# Nanobody design against maleate cis-trans isomerase

A glutamate projects from one helix of maleate cis-trans isomerase from Pseudomonadota, with nonpolar side chains and an arginine nearby. The starting nanobody laid its CDR3 loop across that residue. All structures and binding effects here were computed, not measured, and may be mistaken.

Target sequence: MYGWRGRIGLLVPSINTVMETEFWRIAPEGVAISTARIAGGRHGTPDELRNMEKEACGAATRVANTEPDVVVYGCTSGSFFEGPEWSKKICQQISDIAKAPAITTAAAMAEALTRTGRRKVAVVTPYVEVTNERLRQFLRAYNIETTKLGTFDMLDMFDHAKIQPSEIYAKVKEVAASDCEAVFVACTQLRALEVLDALERDLGKPVYSAVQVSAWMAYQLMGVDPQIMNCGSLLASLSDGHKAPASRPQLKTA

Starting nanobody: QVQLQESGGGLVQAGGSLRLSCAASRSFLGLPYLNWYRQPPGMQRELVATIDVNGDTEYADSVKGRFTISRDRARNTVYLQMNSLKPEDTGVYYCNAKIIFFSIDRDFNYWGQGTQVTVSS

Here is the predicted structure of the unmutated complex.
């Protein structure tokens, strides 16, 4: 708490009620989260997602006043919608404003899946079809095949947080029946973090969330080990190995 | 912040051996690239050995077969075993941790303070 080990600047859509809470759940002693909101619409239409990316610079300016060690752009769909080069561009813009490394949730997803050698991935989303297709295209740009996509198909992005963890658990099990090496649960407004450990134990496969991958990449950029063992194997893999559970193979490559 | 501290340097006769250690303040052994560099007297710093996250190693031609890089994840330490030392191996040896994030086109380098190795003939 209070940031004497590091400070995360978190940029979230104005309607987001999940990502900040989950980031605090992950945060070890001495790490602080400073959040700024990105103005935007509620429906995740293509125009709303593009406009939210435009608003990200304003939010970055406000969070920069907290002198963060890393800045996280926490809109998954907003970060993948226009493809990898757009994601890299917004990272550079935010980084220039905040004078710190910046990531997007989509960049963190690509980083995590590639480093763990996952080429066949099932996905769970809350998105409408146009957005789901952009996610498939983003993954394909990194040579990652979407083996199955399960969606809650909800237009109002605020309502994504109303999806119960039990429904996320069930949907992940459904798509994991495909020939996949891992499951990715998209959207920082889904309450997925609490079910990751149970899903991985029950499926025998890695299960990643948008918040989890964002934290995983952010902590590496800060050089701080969160020492967290109960938020899925990806975050546990950041530890020295003394306390890591032996239930999963060590991460092989990125 | 990742902090790196080298140890194990010193004076050794040609043909001898030394083992360098690099302790990290945090889980730097999860980083993709861990390296040893050296700076010979009056020369620029040069890469000696590298080990990646999978344990795959690469060496400078001048040290192949004589030097071995390894890591101990439990002790958060990387090692350089140096055998059959030659006077040309004299220099300051630096530990380096490198992380590359392809998804944002950024790389980061963390350096230790260095440890002196002197090989006498």
């Amino acid at each position: 708490m209070y940031g004497w080990r590091g400070r995360i600047g978190l940029l979230v859509p104005s309607i987001n009620t999940v990502m900040e809470t989950e980031f605090w759940r992950i945060a070890p002693e001495g790490v602080a989260i400073s959040t700024a909101r990105i103005a935007g619409g509620r429906h995740g239409t293509p125009d709303e997602l593009r406009n939210m990316e435009k608003e990200a610079c304003g939010a970055a300016t406000r969070v920069a006043n907290t002198e963060p060690d890393v800045v996280v752009y926490g809109c998954t769909s907003g970060s993948f919608f226009e493809g990898p080069e757009w994601s890299k561009k917004i990272c550079q813009q935010i980084s220039d404003i905040a004078k710190a490394p910046a990531i997007t949730t989509a960049a963190a997803m690509a980083e995590a899946l590639t480093r763990t050698g996952r080429r066949k991935v099932a996905v769970v989303t809350p998105y409408v079809e146009v957005t789901n297709e952009r996610l498939r295209q983003f993954l394909r740009a990194y040579n990652i095949e979407t083996t199955k996509l399960g969606t809650f198909d909800m237009l109002d992005m605020f309502d994504h947080a109303k999806i119960q963890p039990s429904e996320i658990y069930a949907k992940v099990k459904e798509v994991a029946a495909s020939d996949c090496e891992a499951v990715f649960v998209a959207c920082t407004q889904l309450r997925a973090l609490e079910v990751l450990d149970a899903l991985e134990r029950d499926l025998g496969k890695p299960v990643y969330s948008a918040v989890q991958v964002s934290a995983w990449m952010a902590y590496q950029l800060m050089g701080v080990d969160p020492q967290i063992m109960n938020c899925g194997s990806l975050l546990a893999s950041l530890s020295d190995g003394h306390k890591a559970p032996a239930s999963r193979p060590q991460l092989k490559t990125a | 912040q990742v902090q790196l501290q080298e140890s194990g340097g010193g004076l050794v006769q040609a043909g001898g051996s030394l083992r360098l250690s690099c302790a990290a303040s945090r889980s730097f052994l999860g980083l993709p690239y861990l390296n040893w560099y050296r700076q010979p007297p009056g020369m620029q710093r040069e890469l000696v050995a590298t080990i990646d996250v999978n344990g795959d190693t690469e060496y400078a031609d001048s040290v192949k077969g004589r030097f071995t890089i390894s890591r101990d994840r439990a002790r958060n330490t990387v090692y350089l075993q140096m055998n059959s030392l030659k006077p040309e191996d004299t220099g300051v040896y630096y530990c380096n941790a490198k992380i590359i994030f392809f998804s944002i086109d950024r790389d980061f380098n963390y350096w230790g303070q260095g440890t002196q190795v002197t090989v006498s003939s």

Numbering runs sequentially along each chain, without an antibody scheme. Each trial applied its swaps to the best design so far, the incumbent.

At the start, the binder's Phe101, Phe102 and Ser103 surrounded that glutamate, the target's Glu111. The binder's Ile104 lay against the target's Cys91, Ile103 and Met217, and its Phe108 against the target's Pro101 and Leu221.

## Trial 1: I99V + D105R + Y110R

Predicted binding was weaker. The binder's Asp105 had formed a salt bridge with the target's Lys88, while Ile99 and Tyr110 had only grazed the target. Arginine at 105 may have turned that attraction into repulsion, but the variant could not be placed reliably, and any of the swaps could have contributed.

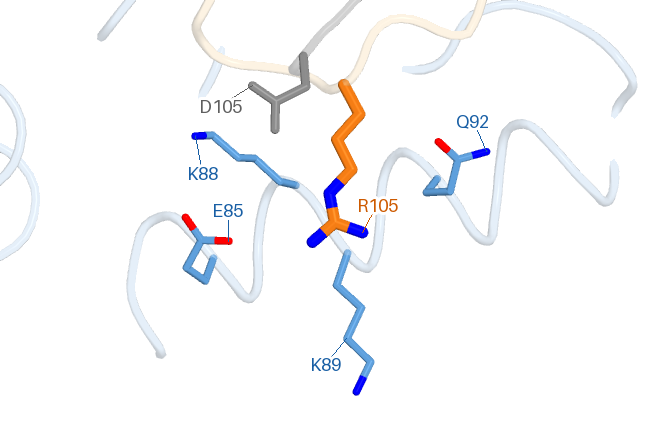
D105R near the target's Glu85, Lys88, Lys89 and Gln92, with the old side chain gray, the new one orange and target residues blue. Here and below, any dashes link polar atoms that lie close in one sampled model; the text goes by what most predictions agree on, which may be fewer bonds.

## Trial 2: S27A + S103M + R106S

This variant was predicted to bind worse. The binder's Ser103 had nestled against the target's Ala107 and Glu111, hydrogen bonding to both, and methionine was plausibly too long for that space. The binder's Arg106 had also bonded to the target's Ser95, whereas Ser27 had made little contact. The new contacts were too uncertain to interpret.

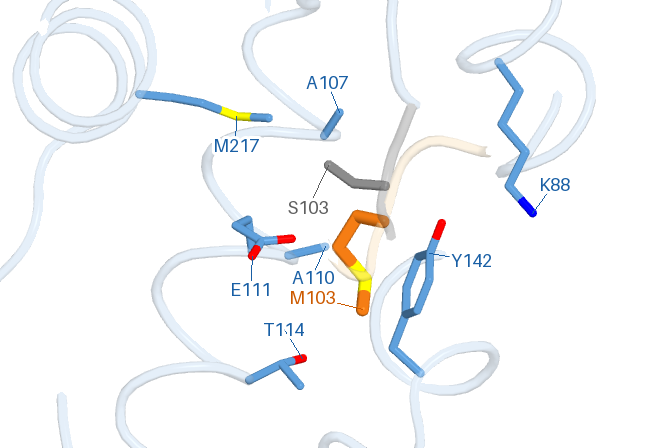
S103M beside the target's Ala107, Ala110, Glu111 and Tyr142.

## Trial 3: F102Y + D105G

Computed binding stayed about level, so the starting design remained the incumbent. The binder's Tyr102 kept the backbone hydrogen bond to the target's Glu111 but lost phenylalanine's packing, including that against Ala110, Thr114 and Tyr142. Glycine at 105 gave up the bridge to the target's Lys88. Apparently neither the packing nor the bridge was essential, which weakened the charge explanation for trial 1.

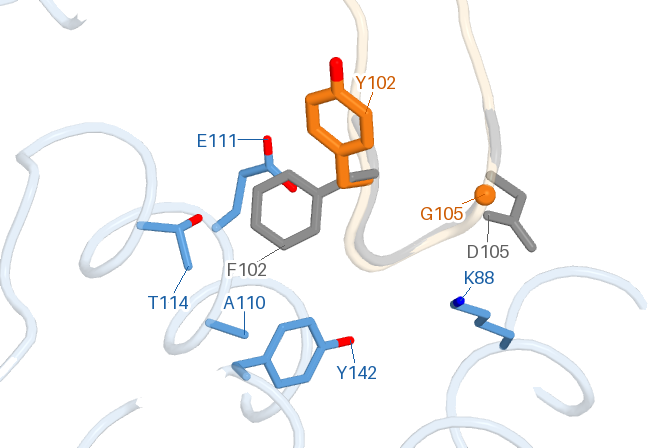
F102Y + D105G with the target's Lys88, Ala110, Glu111, Thr114 and Tyr142.

## Trial 4: R26D + F101Q + R106F

The result was a poorer predicted binder. The binder's Phe101 had covered the target's Glu111, Met217, Gln220 and Leu221, a partly greasy patch that polar glutamine may have suited less well. R106F removed the side chain that had bonded to the target's Ser95, and R26D reversed a peripheral charge. No dependable pose emerged to separate these effects.

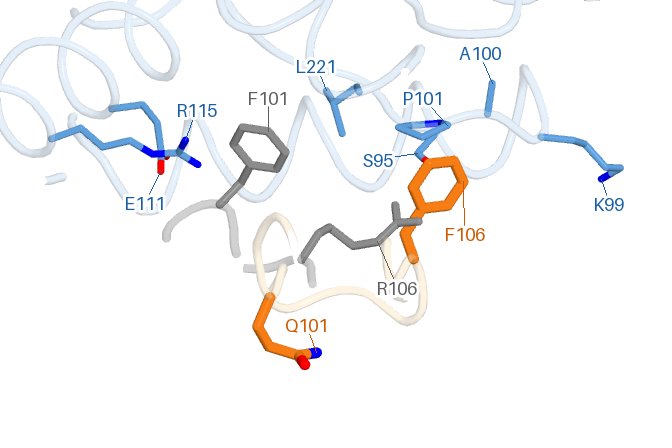
F101Q + R106F laid onto the earlier design's pose, near the target's Ser95, Pro101, Glu111 and Leu221.

## Trial 5: F102H + S103R

Computed binding went down sharply, and the binder's placement became uncertain. Its Phe102 and Ser103 had both held the target's Glu111 through backbone hydrogen bonds. An arginine might seem a natural partner for that glutamate, but, like methionine earlier, it probably overfilled the space at 103. Histidine's share of the loss was unknown.

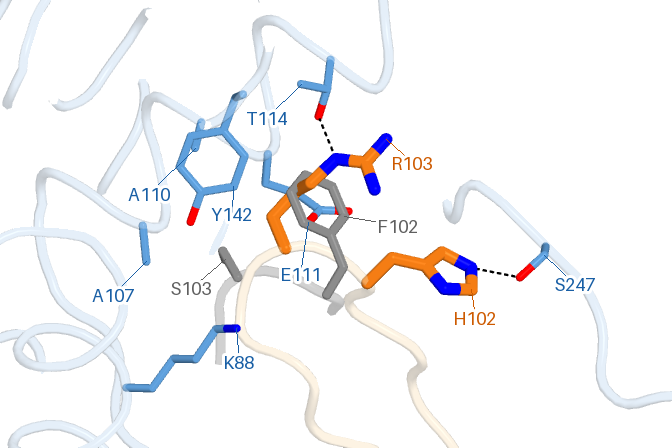
S103R + F102H among the target's Ala107, Ala110, Glu111, Thr114 and Tyr142.

## Trial 6: F101V + F102E

Predicted binding was stronger, and this pair became the incumbent. The binder's Val101 retained packing against the target's Glu111 and Met217 while releasing Gln220 and Leu221. Its Glu102 shed the aromatic packing, kept the backbone bond to Glu111 and added a hydrogen bond to the target's Ser247.

The pose shifted too. The binder's Gln1 and Arg26 gained hydrogen bonds to the target's Asp69 and the backbone of Arg5, respectively, while the binder's Arg106 lost its bond to Ser95. Removing the two rings may have let the nanobody settle differently, though neither swap was tested alone.

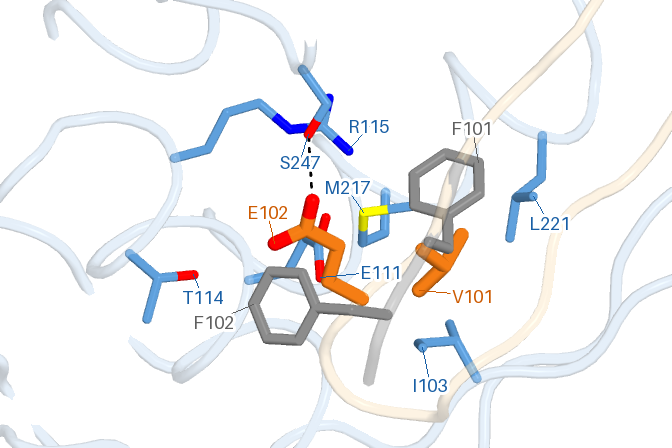
F101V + F102E with the target's Glu111, Arg115, Met217, Leu221 and Ser247.

## Trial 7: L31M + V53S

Predicted binding was essentially unchanged, and the incumbent stayed. Methionine at the binder's position 31 kept leucine's contact with the target's Gly223 but lost Gln220, which the binder's Ile99 picked up. Serine at 53, like valine, merely brushed the target's Lys243 and Ala244.

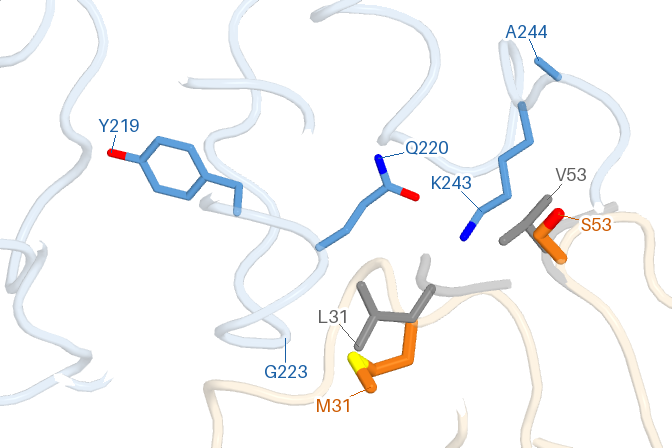
L31M + V53S near the target's Gln220, Gly223, Lys243 and Ala244.

## Trial 8: R26S + I104F

This pair was predicted to bind much worse. The binder's Arg26 had bonded to the backbone of the target's Arg5 and formed a salt bridge with Asp69, a reach serine lacks. The binder's Ile104 had fitted against the target's Lys88, Cys91 and Ile103, where a rigid ring may have been too bulky. Both explanations remained tentative without a trustworthy pose.

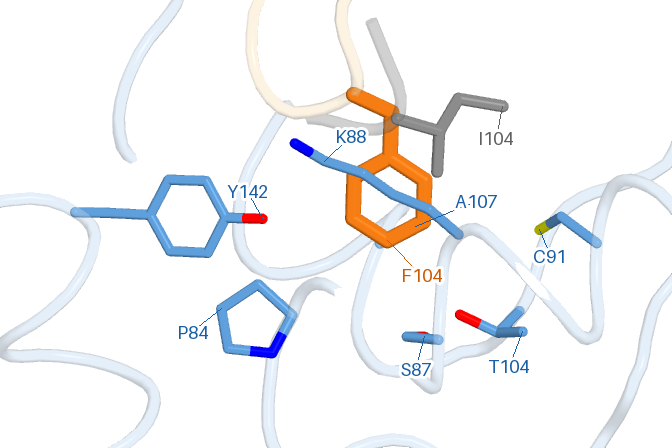
I104F beside the target's Ser87, Lys88, Cys91 and Ala107.

## Trial 9: N54K + I104F + Y110F

Predicted binding was far weaker, with no reliable placement. A second large loss involving I104F strengthened the suspicion of crowding without isolating it. N54K also put a positive charge where asparagine had touched the target's Lys243, and Y110F removed the hydroxyl that had apparently bonded to the backbone of the target's Leu221.

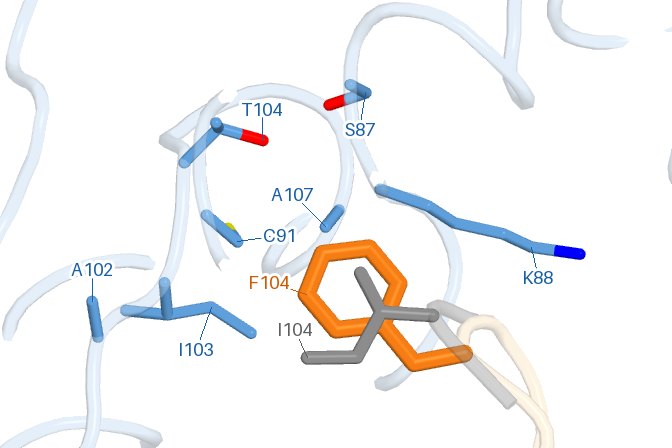
I104F among the target's Lys88, Cys91, Ile103 and Ala107.

## Trial 10: E58I + V101Y

Computed binding went down. The binder's Tyr101 actually touched more than valine had, adding the target's Arg115, Leu221 and Gln220, the last with a hydrogen bond. However, the pose moved, and the binder's Gln1 and Arg26 lost the hydrogen bonds gained in trial 6. Its position 58 traded the target's Leu251 for Pro249. Richer local packing may have come at the expense of the overall fit.

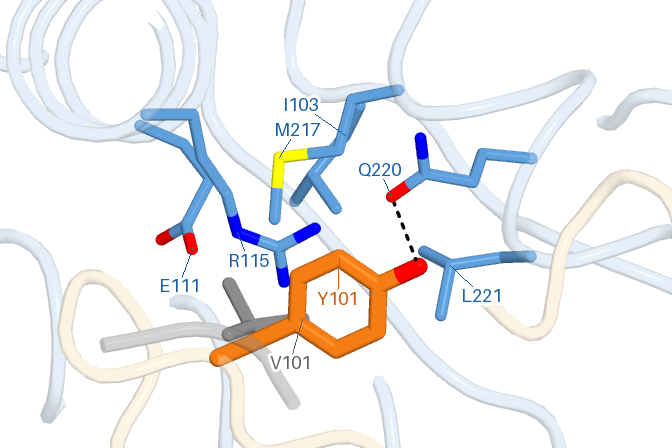
V101Y against the target's Glu111, Arg115, Met217, Gln220 and Leu221.

## Trial 11: V101G + Y110F

These swaps gave a much poorer predicted binder whose pose could not be trusted. Glycine removed the side chain that had rested on the target's Glu111 and Met217, and may have loosened CDR3. Phenylalanine at 110 again lacked a hydroxyl for the backbone of the target's Leu221.

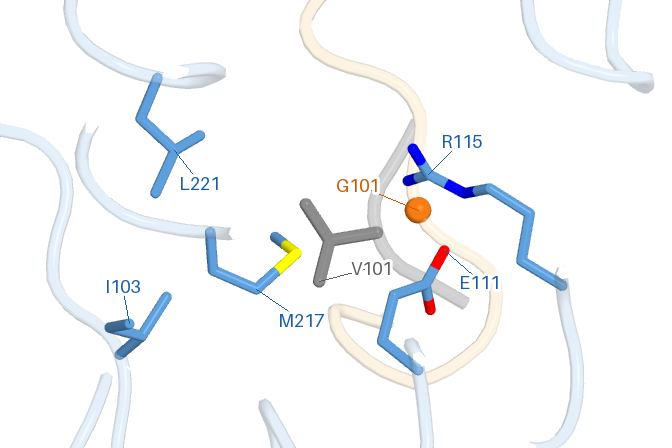
V101G near the target's Ile103, Glu111 and Met217.

## Trial 12: P32D + S103A

The variant was predicted to bind better and became the incumbent. The binder's Pro32 had scarcely reached the target, whereas Asp32 formed salt bridges with the target's Arg115 and Lys243. The binder's Ala103 lost serine's side-chain hydrogen bonds but kept its packing against the target's Ala107, Ala110, Glu111 and Tyr142, along with the backbone bonds to the last two.

Small size therefore seemed more important at 103 than a hydroxyl. The new bridges were a plausible source of the gain, although the swaps came together and the pose shifted.

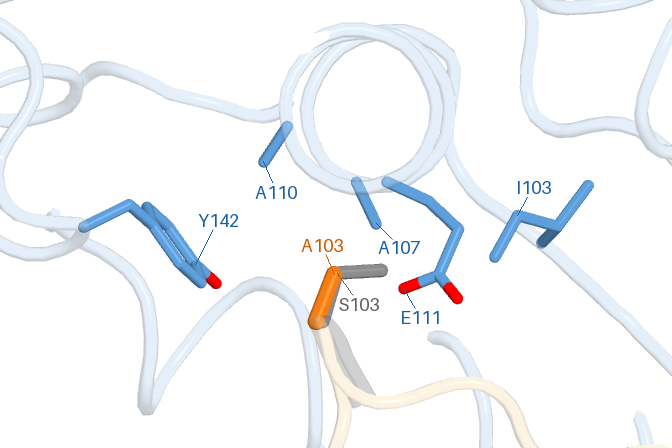
S103A among the target's Ala107, Ala110, Glu111 and Tyr142.

## Trial 13: F28I + G30S + V53S

Computed binding went up, and all three swaps were carried forward. The binder's Ser30 kept glycine's backbone bond to the target's Lys243 and added packing against Gln220. Its Ser53 touched Lys243 as valine had, but also hydrogen bonded to that residue's backbone. Position 28 made no lasting contact before or after, and the binder's Leu29 lost some packing.

V53S had been part of a neutral pair in trial 7, so any benefit from it may have depended on the changed pose or the accompanying swaps.

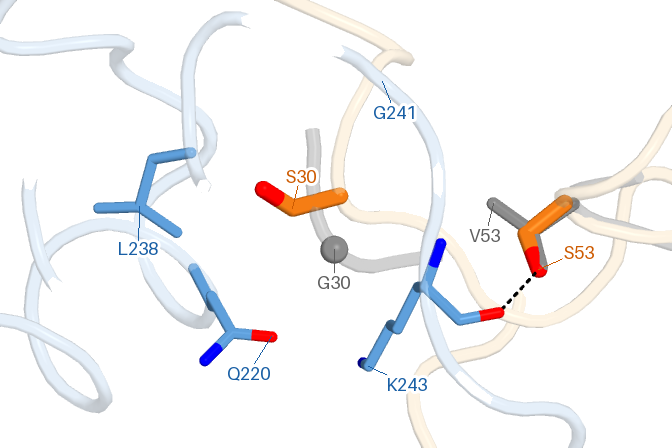
G30S + V53S with the target's Gln220, Gly241 and Lys243.

## Trial 14: I104E + Y110L

Predicted binding was weaker. The binder's Glu104 still touched the target's Lys88 and Cys91 but exchanged Ile103 for Ala107, and no salt bridge with the lysine appeared. A carboxylate probably suited this largely nonpolar spot poorly. The binder's Leu110 lost tyrosine's bond to the target's Leu221, and its Val101 came away from Met217.

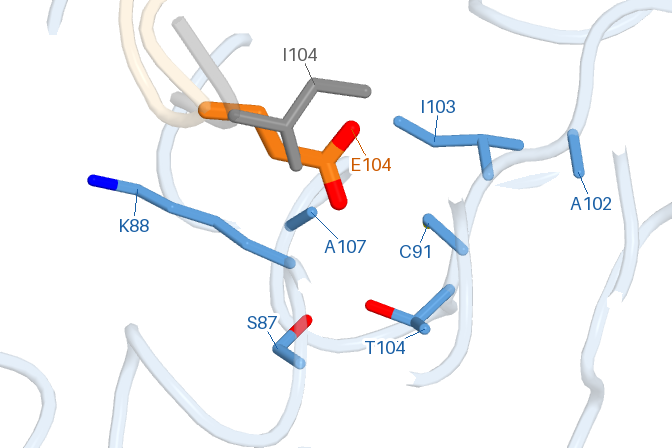
I104E beside the target's Lys88, Cys91, Ile103 and Ala107.

## The final design

The best design came from trial 13 and carried F28I + G30S + P32D + V53S + F101V + F102E + S103A. It was predicted to bind far better than the start, with a confidently modelled interface.

Final nanobody: QVQLQESGGGLVQAGGSLRLSCAASRSILSLDYLNWYRQPPGMQRELVATIDSNGDTEYADSVKGRFTISRDRARNTVYLQMNSLKPEDTGVYYCNAKIIVEAIDRDFNYWGQGTQVTVSS

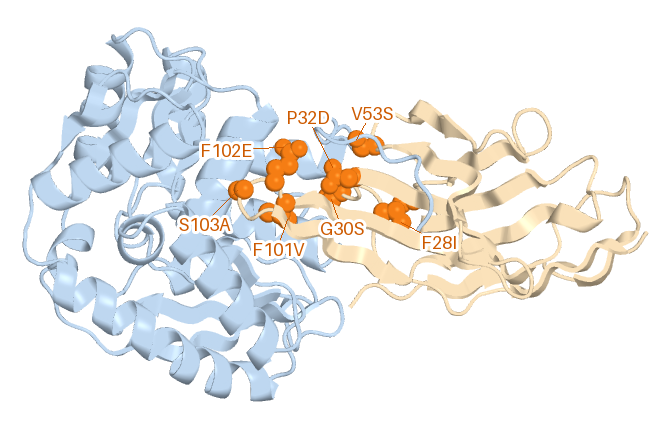
The final complex, with the target pale blue, the binder pale orange and side chains that differ from the start as orange spheres.

## What this target wants

The predictions favored a compact CDR3 holding the target's Glu111 through backbone hydrogen bonds. On the binder, that meant a modest hydrophobic residue such as valine at 101, a small one at 103 and isoleucine at 104. Position 102 did not need a ring: in the final model, glutamate there reached the target's Arg115 and Ser247, despite lying close to the like-charged Glu111.

Around this core, the models favored aspartate at binder position 32 for the target's Arg115 and Lys243, and serines at 30 and 53 beside that lysine. The binder's Arg26 and Tyr110 looked worth keeping for their bonds to the target's Asp69 and the Leu221 backbone, respectively.

The predictions argued against long side chains at binder position 103, phenylalanine or glutamate at 104, and glycine, glutamine or tyrosine at 101. Every trial combined swaps, so these preferences remained inferences.